# Side-chain swaps in a minibinder against Cmr5

The target is the CRISPR type III-B/RAMP module-associated protein Cmr5 from Marinobacterium.

Target sequence: MSPRKSVETASRQQTIAQQRAGFALKKVLAVTPDKETANRFKAYANSLPAMIQTNGIGQALAFAKMKGNGRGPEASAWLALYKAVSEWLTTGERGIWPAQQDVMEAIVAGDQYQYQRAHAEAQALLSWIKQFARAEIAGDSHE

Starting binder: QTFEERALKSIQRMVKRLRNGIDEDEILSTLEAVVVLGELLMNMLGVDDITIYDDNGNVLTTIKEIKEIYKERKSQ

Predicted structure:
Amino acid sequence: MSPRKSVETASRQQTIAQQRAGFALKKVLAVTPDKETANRFKAYANSLPAMIQTNGIGQALAFAKMKGNGRGPEASAWLALYKAVSEWLTTGERGIWPAQQDVMEAIVAGDQYQYQRAHAEAQALLSWIKQFARAEIAGDSHE
Amino acid sequence: QTFEERALKSIQRMVKRLRNGIDEDEILSTLEAVVVLGELLMNMLGVDDITIYDDNGNVLTTIKEIKEIYKERKSQ
Repeated sequence: MSPRKSVETASRQQTIAQQRAGFALKKVLAVTPDKETANRFKAYANSLPAMIQTNGIGQALAFAKMKGNGRGPEASAWLALYKAVSEWLTTGERGIWPAQQDVMEAIVAGDQYQYQRAHAEAQALLSWIKQFARAEIAGDSHE
Repeated sequence: QTFEERALKSIQRMVKRLRNGIDEDEILSTLEAVVVLGELLMNMLGVDDITIYDDNGNVLTTIKEIKEIYKERKSQ
């Protein structure tokens, strides 16, 4: 019987794509218990990539942070989406900026190279969030 | 439910969408999502492949099969 060496060797290493996908799924799963928040999160995850493309990551995230300030499912959904992107960009092994900084503070202090990397990473993360939100968050009437 | 169980359900739903027809511009990205999440799961579970079933227990596909479809489609 062959040892499981090849399987364990593969399981030791996660690609950046695997890490991004796992992170994105965890963030999507975190909003699913609140149906109203989850439905809005799904809609906003579909919108934010275009806002970043059109207005730049700084303006788009400032908007999301502003909308996340308040109460109710719209604010909760914007805040969850903002924090997912902020956490991905500022913490963890793959963060662009020092740990524990909020992404808006990091963007203000960062250079152009960091800004371009943040744009690319945010788009990559949001692509996964959008896909997983479609998979995990059914519409109110279309399950 | 564990993260692994939730991830497997997400894969199942995406595979169902692929089989039931989705917009052409979403096919490649959906295949990629299944492959990447499937590889994450194989790493976490320590297995070489994962079989994806429908809700009735019928086989839909495997992660290896989806990887071949993704490679083939991406090369076009």

All structures and binding outcomes here are computed, and none has been checked by experiment.

## S10->R/L37->F/N43->K/V47->D

Binder S10 hydrogen-bonds to target E136, and L37 rests on target L25 and F132. N43 hydrogen-bonds to target Q18 and the Q13 backbone, while V47, in a loop, has no lasting contact.

Per the model, these swaps probably impair recognition, so the starting design remains the incumbent, the best so far. The variant cannot be placed reliably on the target, and no single swap can be blamed.

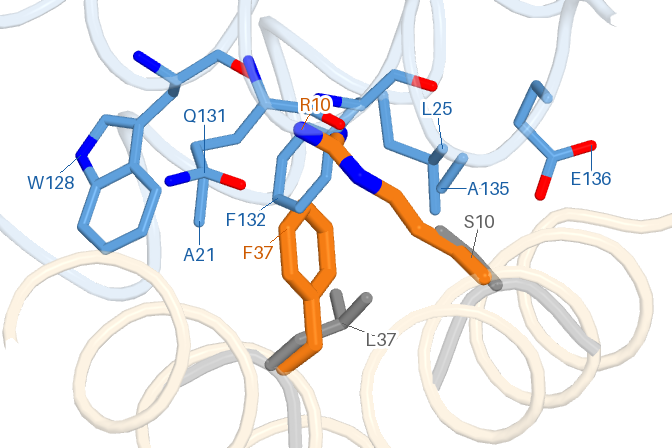
S10->R and L37->F near target L25, F132 and E136, with the variant overlaid on the earlier pose; old side chains are gray, new ones orange and target residues blue. In every panel, a dashed line is a polar contact in that particular model; the text counts only contacts that most of the models share.

## R6->I

R6, on the binder's first helix, lies against target L29 and hydrogen-bonds to target T32.

As a result of this swap, predicted affinity is lost. The binding position is uncertain, but isoleucine's inability to make that side-chain hydrogen bond is a plausible cause.

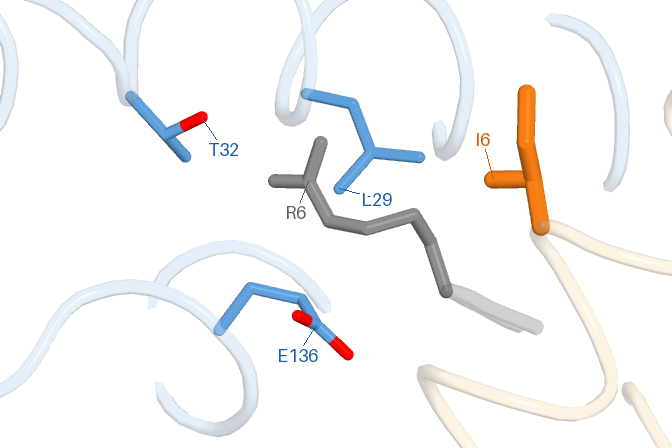
R6->I with target L29, T32 and E136.

## R19->L

Binder R19, also on the first helix, has no persistent contact with the target.

Once leucine is in the sequence, affinity is expected to be about the same, and the incumbent stays. The variant has no dependable pose, so it says little about the interface.

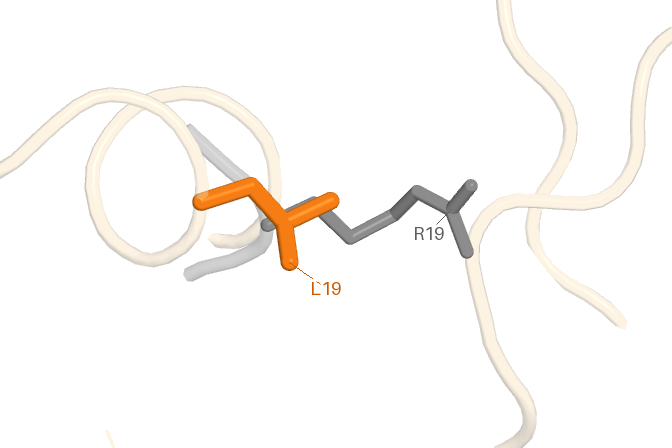
R19->L, with no target residue near enough to draw.

## S10->V

This variant changes only binder S10, the first-helix serine that hydrogen-bonds to target E136.

The modeled complex suggests that valine greatly tightens binding, and the variant becomes the incumbent. V10 packs against target E136, which gains a salt bridge to binder R6. A small nonpolar group probably fills this spot better while leaving the carboxylate to a charged partner.

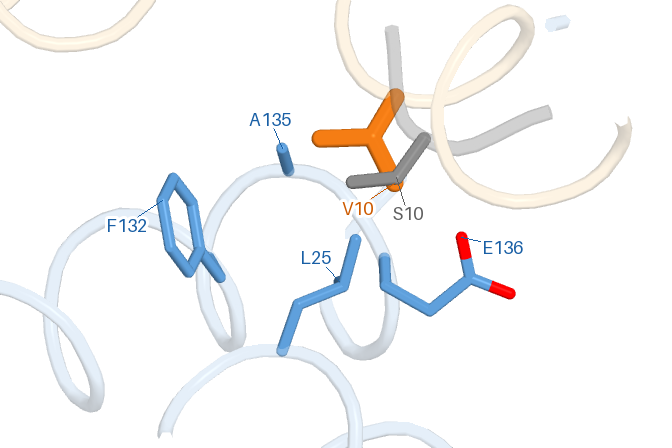
S10->V with target L25, F132, A135 and E136.

## S29->E

S29, on the binder's second helix, has a backbone hydrogen bond with target Q131.

Think of this swap as neutral for predicted binding; it is not kept. E29 hydrogen-bonds to target Q131 and leans against it, perhaps just trading one polar contact for another.

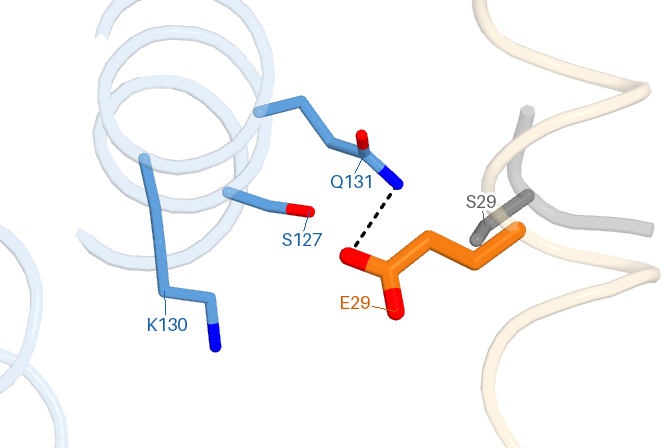
S29->E with target S127, K130 and Q131.

## R6->N/R13->K/M14->Y/L37->I

Binder R6 touches target L29 and T32, and both R6 and R13 form salt bridges with target E136. R13 also lies against target A135, M14 against target F132, and L37 against target L25 and F132.

Per the model, this combination probably impairs recognition, and it is dropped. K13 keeps its salt bridge, Y14 reaches target A135 and I37 adds target A21, but N6 only grazes target L29. Losing the polar contacts of R6 may matter, though the swaps cannot be separated.

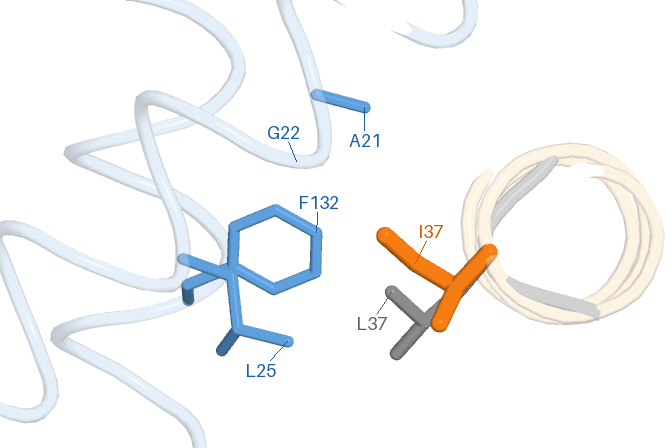
L37->I with target A21, G22, L25 and F132, the old binder overlaid on the new pose.

## A7->F/E26->Q/T30->L/M44->Q

Binder A7 brushes target L25, and E26 forms a salt bridge with target R134. T30 lightly touches target Q131, while M44 has no lasting contact.

As a result of these swaps, much predicted affinity is lost, and no reliable pose emerges. Removing the charge at 26 or crowding positions 7 and 30 could each contribute.

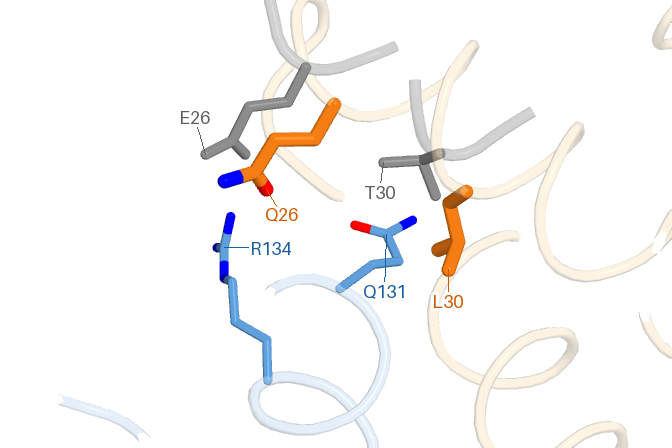
E26->Q and T30->L with target Q131 and R134.

## M14->F

M14, on the binder's first helix, rests on the ring of target F132.

Once phenylalanine takes its place, affinity is expected to be lower. F14 spreads over target Q131, F132 and A135, but binder R6 loses its salt bridge and binder V36 leaves target A17. The rigid ring may win local contact by nudging the rest of the binder out of place.

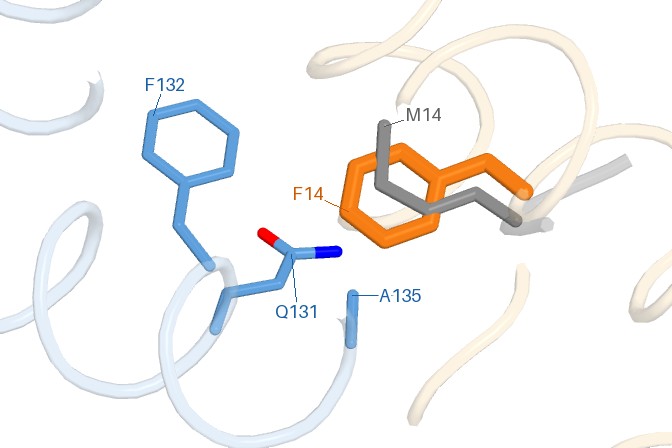
M14->F with target Q131, F132 and A135.

## F3->I

F3, near the binder's N-terminus, covers target L25, K26 and L29.

The modeled complex suggests that isoleucine loosens binding. I3 only skims those residues, while binder L37 loses target L25 and binder N43 loses its hydrogen bond to target Q18. This patch seems to need a broader side chain.

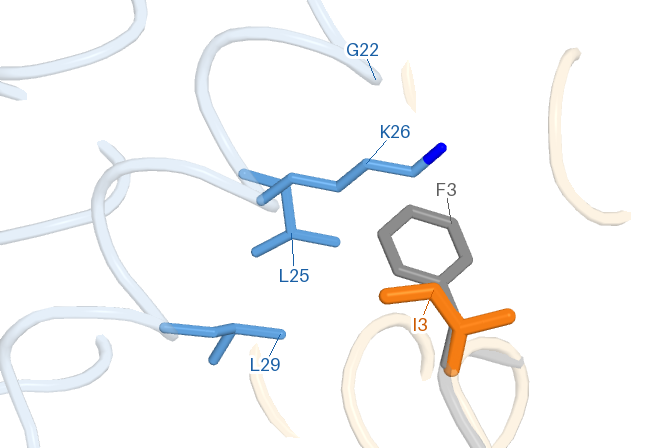
F3->I with target G22, L25, K26 and L29.

## M14->I

The incumbent still has a flexible methionine at position 14, against target F132.

Think of isoleucine here as a predicted upgrade to binding; this variant is the new incumbent. I14 keeps target F132 and adds A135. Phenylalanine also reached that alanine, so the advantage probably lies in a compact shape that fits without disturbing other contacts.

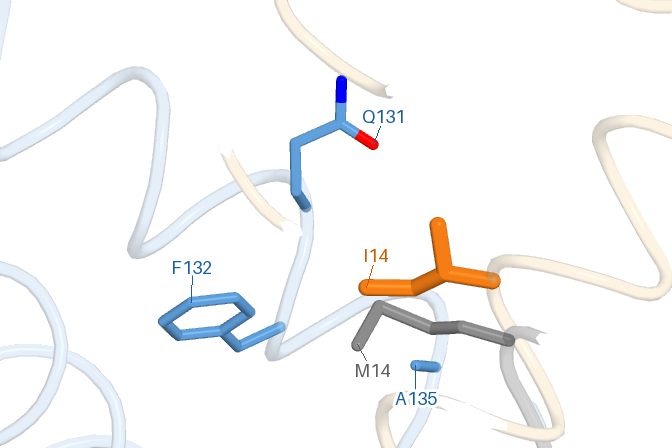
M14->I with target Q131, F132 and A135.

## A7->G

Binder A7, on the first helix, makes only glancing contact with target L25.

Per the model, glycine probably leaves recognition intact, and the incumbent stays. G7 is just as marginal a contact, and binder F3 now also reaches target G22. The alanine methyl group appears to contribute little.

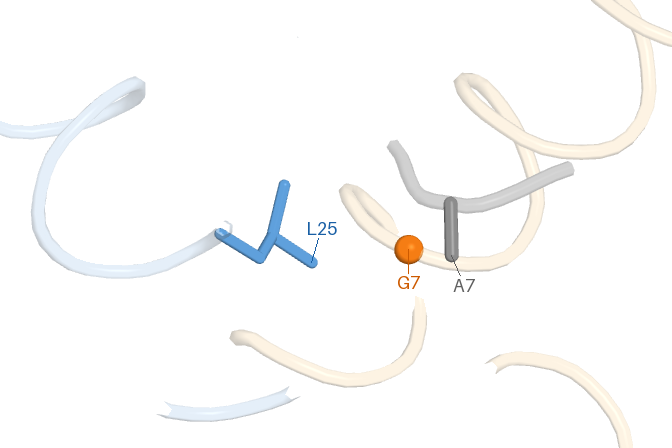
A7->G with target L25.

## I11->L

Binder I11 sits beside V10 on the first helix and has no sustained contact with the target.

As a result of this swap, predicted affinity falls sharply. L11 does not engage the target either, although binder E32 comes away from target W128. These contacts do not explain so large a drop.

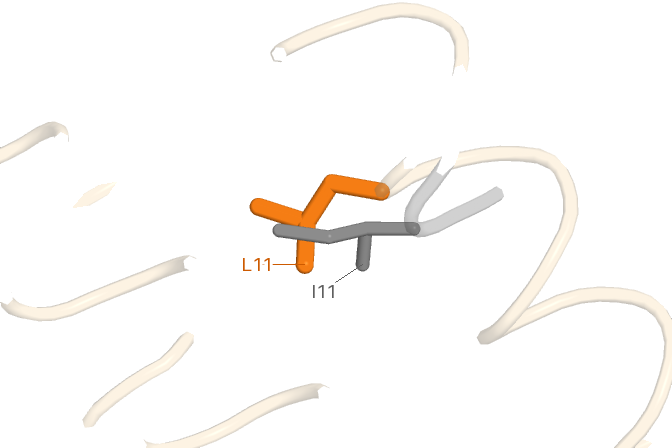
I11->L, with no target residue within drawing range.

## R6->L

In the incumbent, R6 lies along target L29, hydrogen-bonds to target T32 and pairs with target E136.

Once leucine replaces it, affinity is expected to be much lower. L6 keeps only the packing on target L29, and binder E32 loses target W128. Together with the isoleucine variant, this suggests that hydrocarbon alone cannot replace arginine's reach and charged tip.

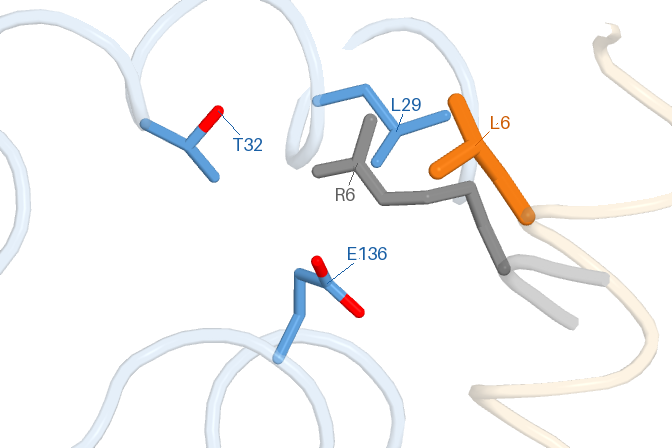
R6->L with target L29, T32 and E136.

## E32->D

E32, on the binder's second helix, lies against target W128.

The modeled complex suggests that aspartate loosens binding. D32 has the same charge but hardly reaches the tryptophan, so the missing methylene group is the likely cause.

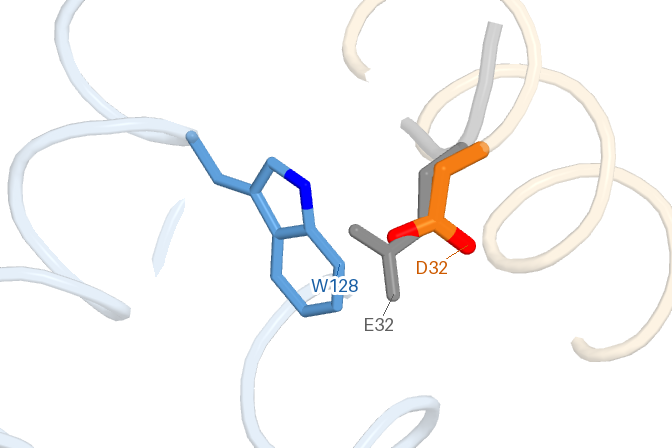
E32->D with target W128.

## I11->L/I27->K/S29->E/A33->Q

Binder I11 and I27 have no lasting target contacts. On the second helix, S29 skims target S127, W128 and Q131, and A33 skims target W128 and F132.

Think of this set as a predicted upgrade to binding; all four swaps pass into the new incumbent. Q33 hydrogen-bonds to target Q131 and to both the side chain and backbone of S127, and it packs against target W128 and Q131. E29 also bonds to target S127, while L11 and K27 stay clear. Binder L37 trades target L25 for W128, and binder E32 leaves that tryptophan.

Glutamine's length and amide group make Q33 an appealing explanation, but no variant isolates it. Alone, I11->L was strongly unfavorable and S29->E neutral, so a swap's effect may depend on its company.

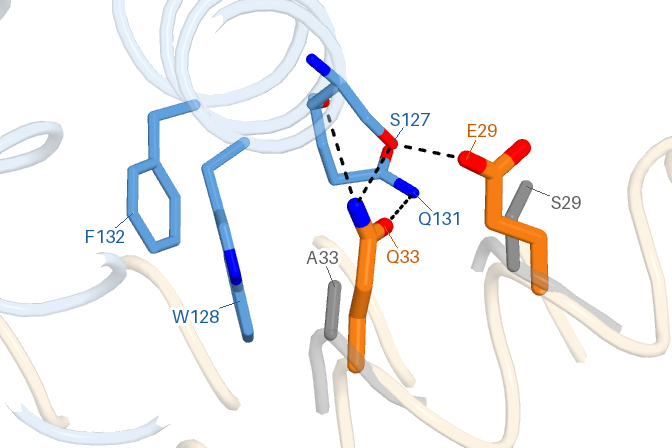
A33->Q and S29->E with target S127, W128, Q131 and F132.

## R17->D

R17, on the binder's first helix, hydrogen-bonds to target Q131 and lies against target R134 despite their shared positive charge.

Per the model, aspartate probably impairs recognition. D17 makes no lasting contact with the target. Its opposite charge looks attractive, but it is probably too short to form a salt bridge or replace the arginine's contacts.

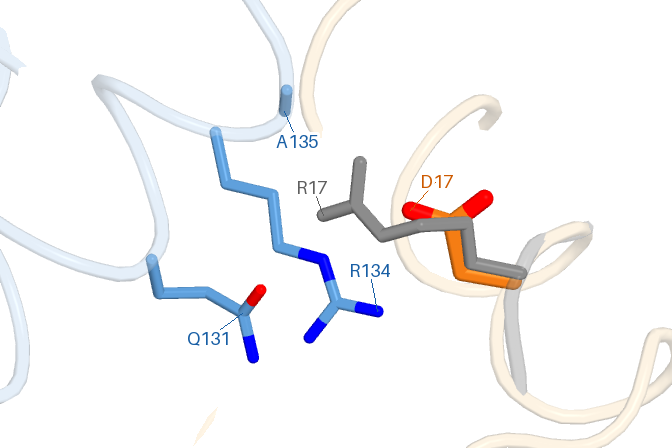
R17->D with target Q131, R134 and A135.

## Q12->N

Binder Q12, on the first helix, does not steadily touch the target.

As a result of this swap, predicted affinity is essentially neither gained nor lost, and the incumbent stays. N12 is also out of contact, so shortening the amide side chain probably matters little.

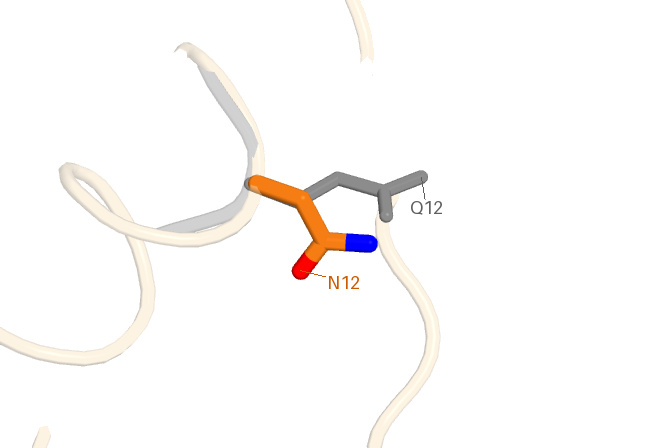
Q12->N, with no target residue close enough to show.

## R73->Y

R73 lies on the binder's third helix, with no persistent target contact.

Once tyrosine is in the sequence, affinity is expected to be about unchanged, and the swap is not kept. Y73 finds no partner on the target, which likely explains the indifference.

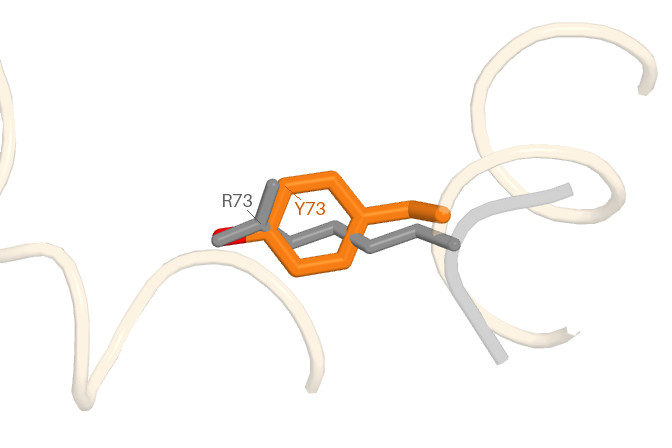
R73->Y, with no target residue nearby to draw.

## F3->M

Binder F3 still spans target L25, K26 and L29.

The modeled complex suggests that methionine loosens binding. M3 holds only target L29, and binder R13 loses a hydrogen bond to the backbone of target A135. Like isoleucine, methionine seems unable to cover this patch as the ring does.

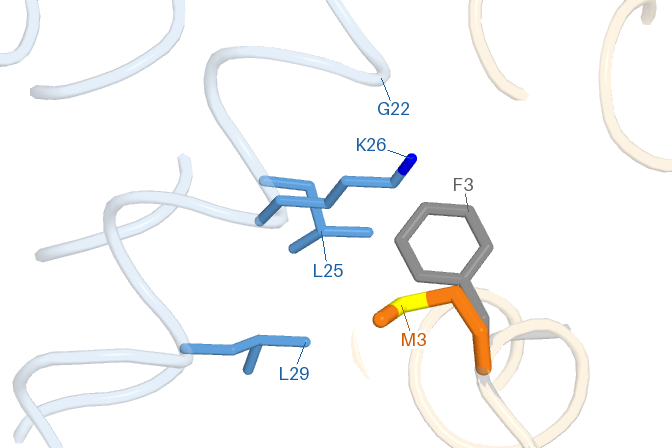
F3->M with target G22, L25, K26 and L29.

## The resulting design

The best design overall carries S10->V/I11->L/M14->I/I27->K/S29->E/A33->Q. Its interface is modeled with confidence, and it is predicted to bind far better than the starting binder.

Final binder: QTFEERALKVLQRIVKRLRNGIDEDEKLETLEQVVVLGELLMNMLGVDDITIYDDNGNVLTTIKEIKEIYKERKSQ

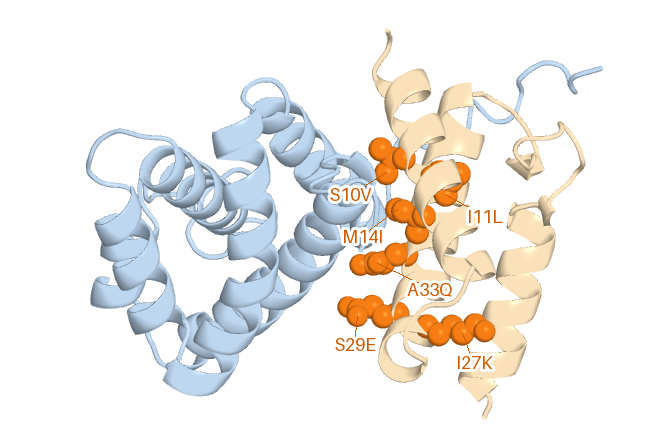
The final complex, with the target pale blue, the binder pale orange and side chains that differ from the start shown as orange spheres.

## What Cmr5 asks of a binder

On the binder's first helix, the predictions favor a broad aromatic ring at position 3, over target L25, K26 and L29. They favor compact nonpolar side chains around target F132, namely valine at 10 and isoleucine at 14. Arginine is preferred at 6, although only its packing on target L29 persists in the final model. Binder R13 supplies the salt bridge to target E136, and R17 reaches target Q131 and R134.

On the second helix, the favored design offers polar E29, T30 and Q33 to target S127 and Q131. Nonpolar L37 meets target W128 and F132, V36 meets target A17, Q18 and W128, and L40 meets target Q14 and Q18. These roles rest mainly on modeled contacts, without single swaps to establish them.

The predictions argue against isoleucine or methionine at 3, aliphatic residues at 6, an aromatic ring at 14, aspartate at 17 or 32, and leucine at 11 on its own. The swaps tried at 12, 19 and 73, away from the interface, offer no predicted gain.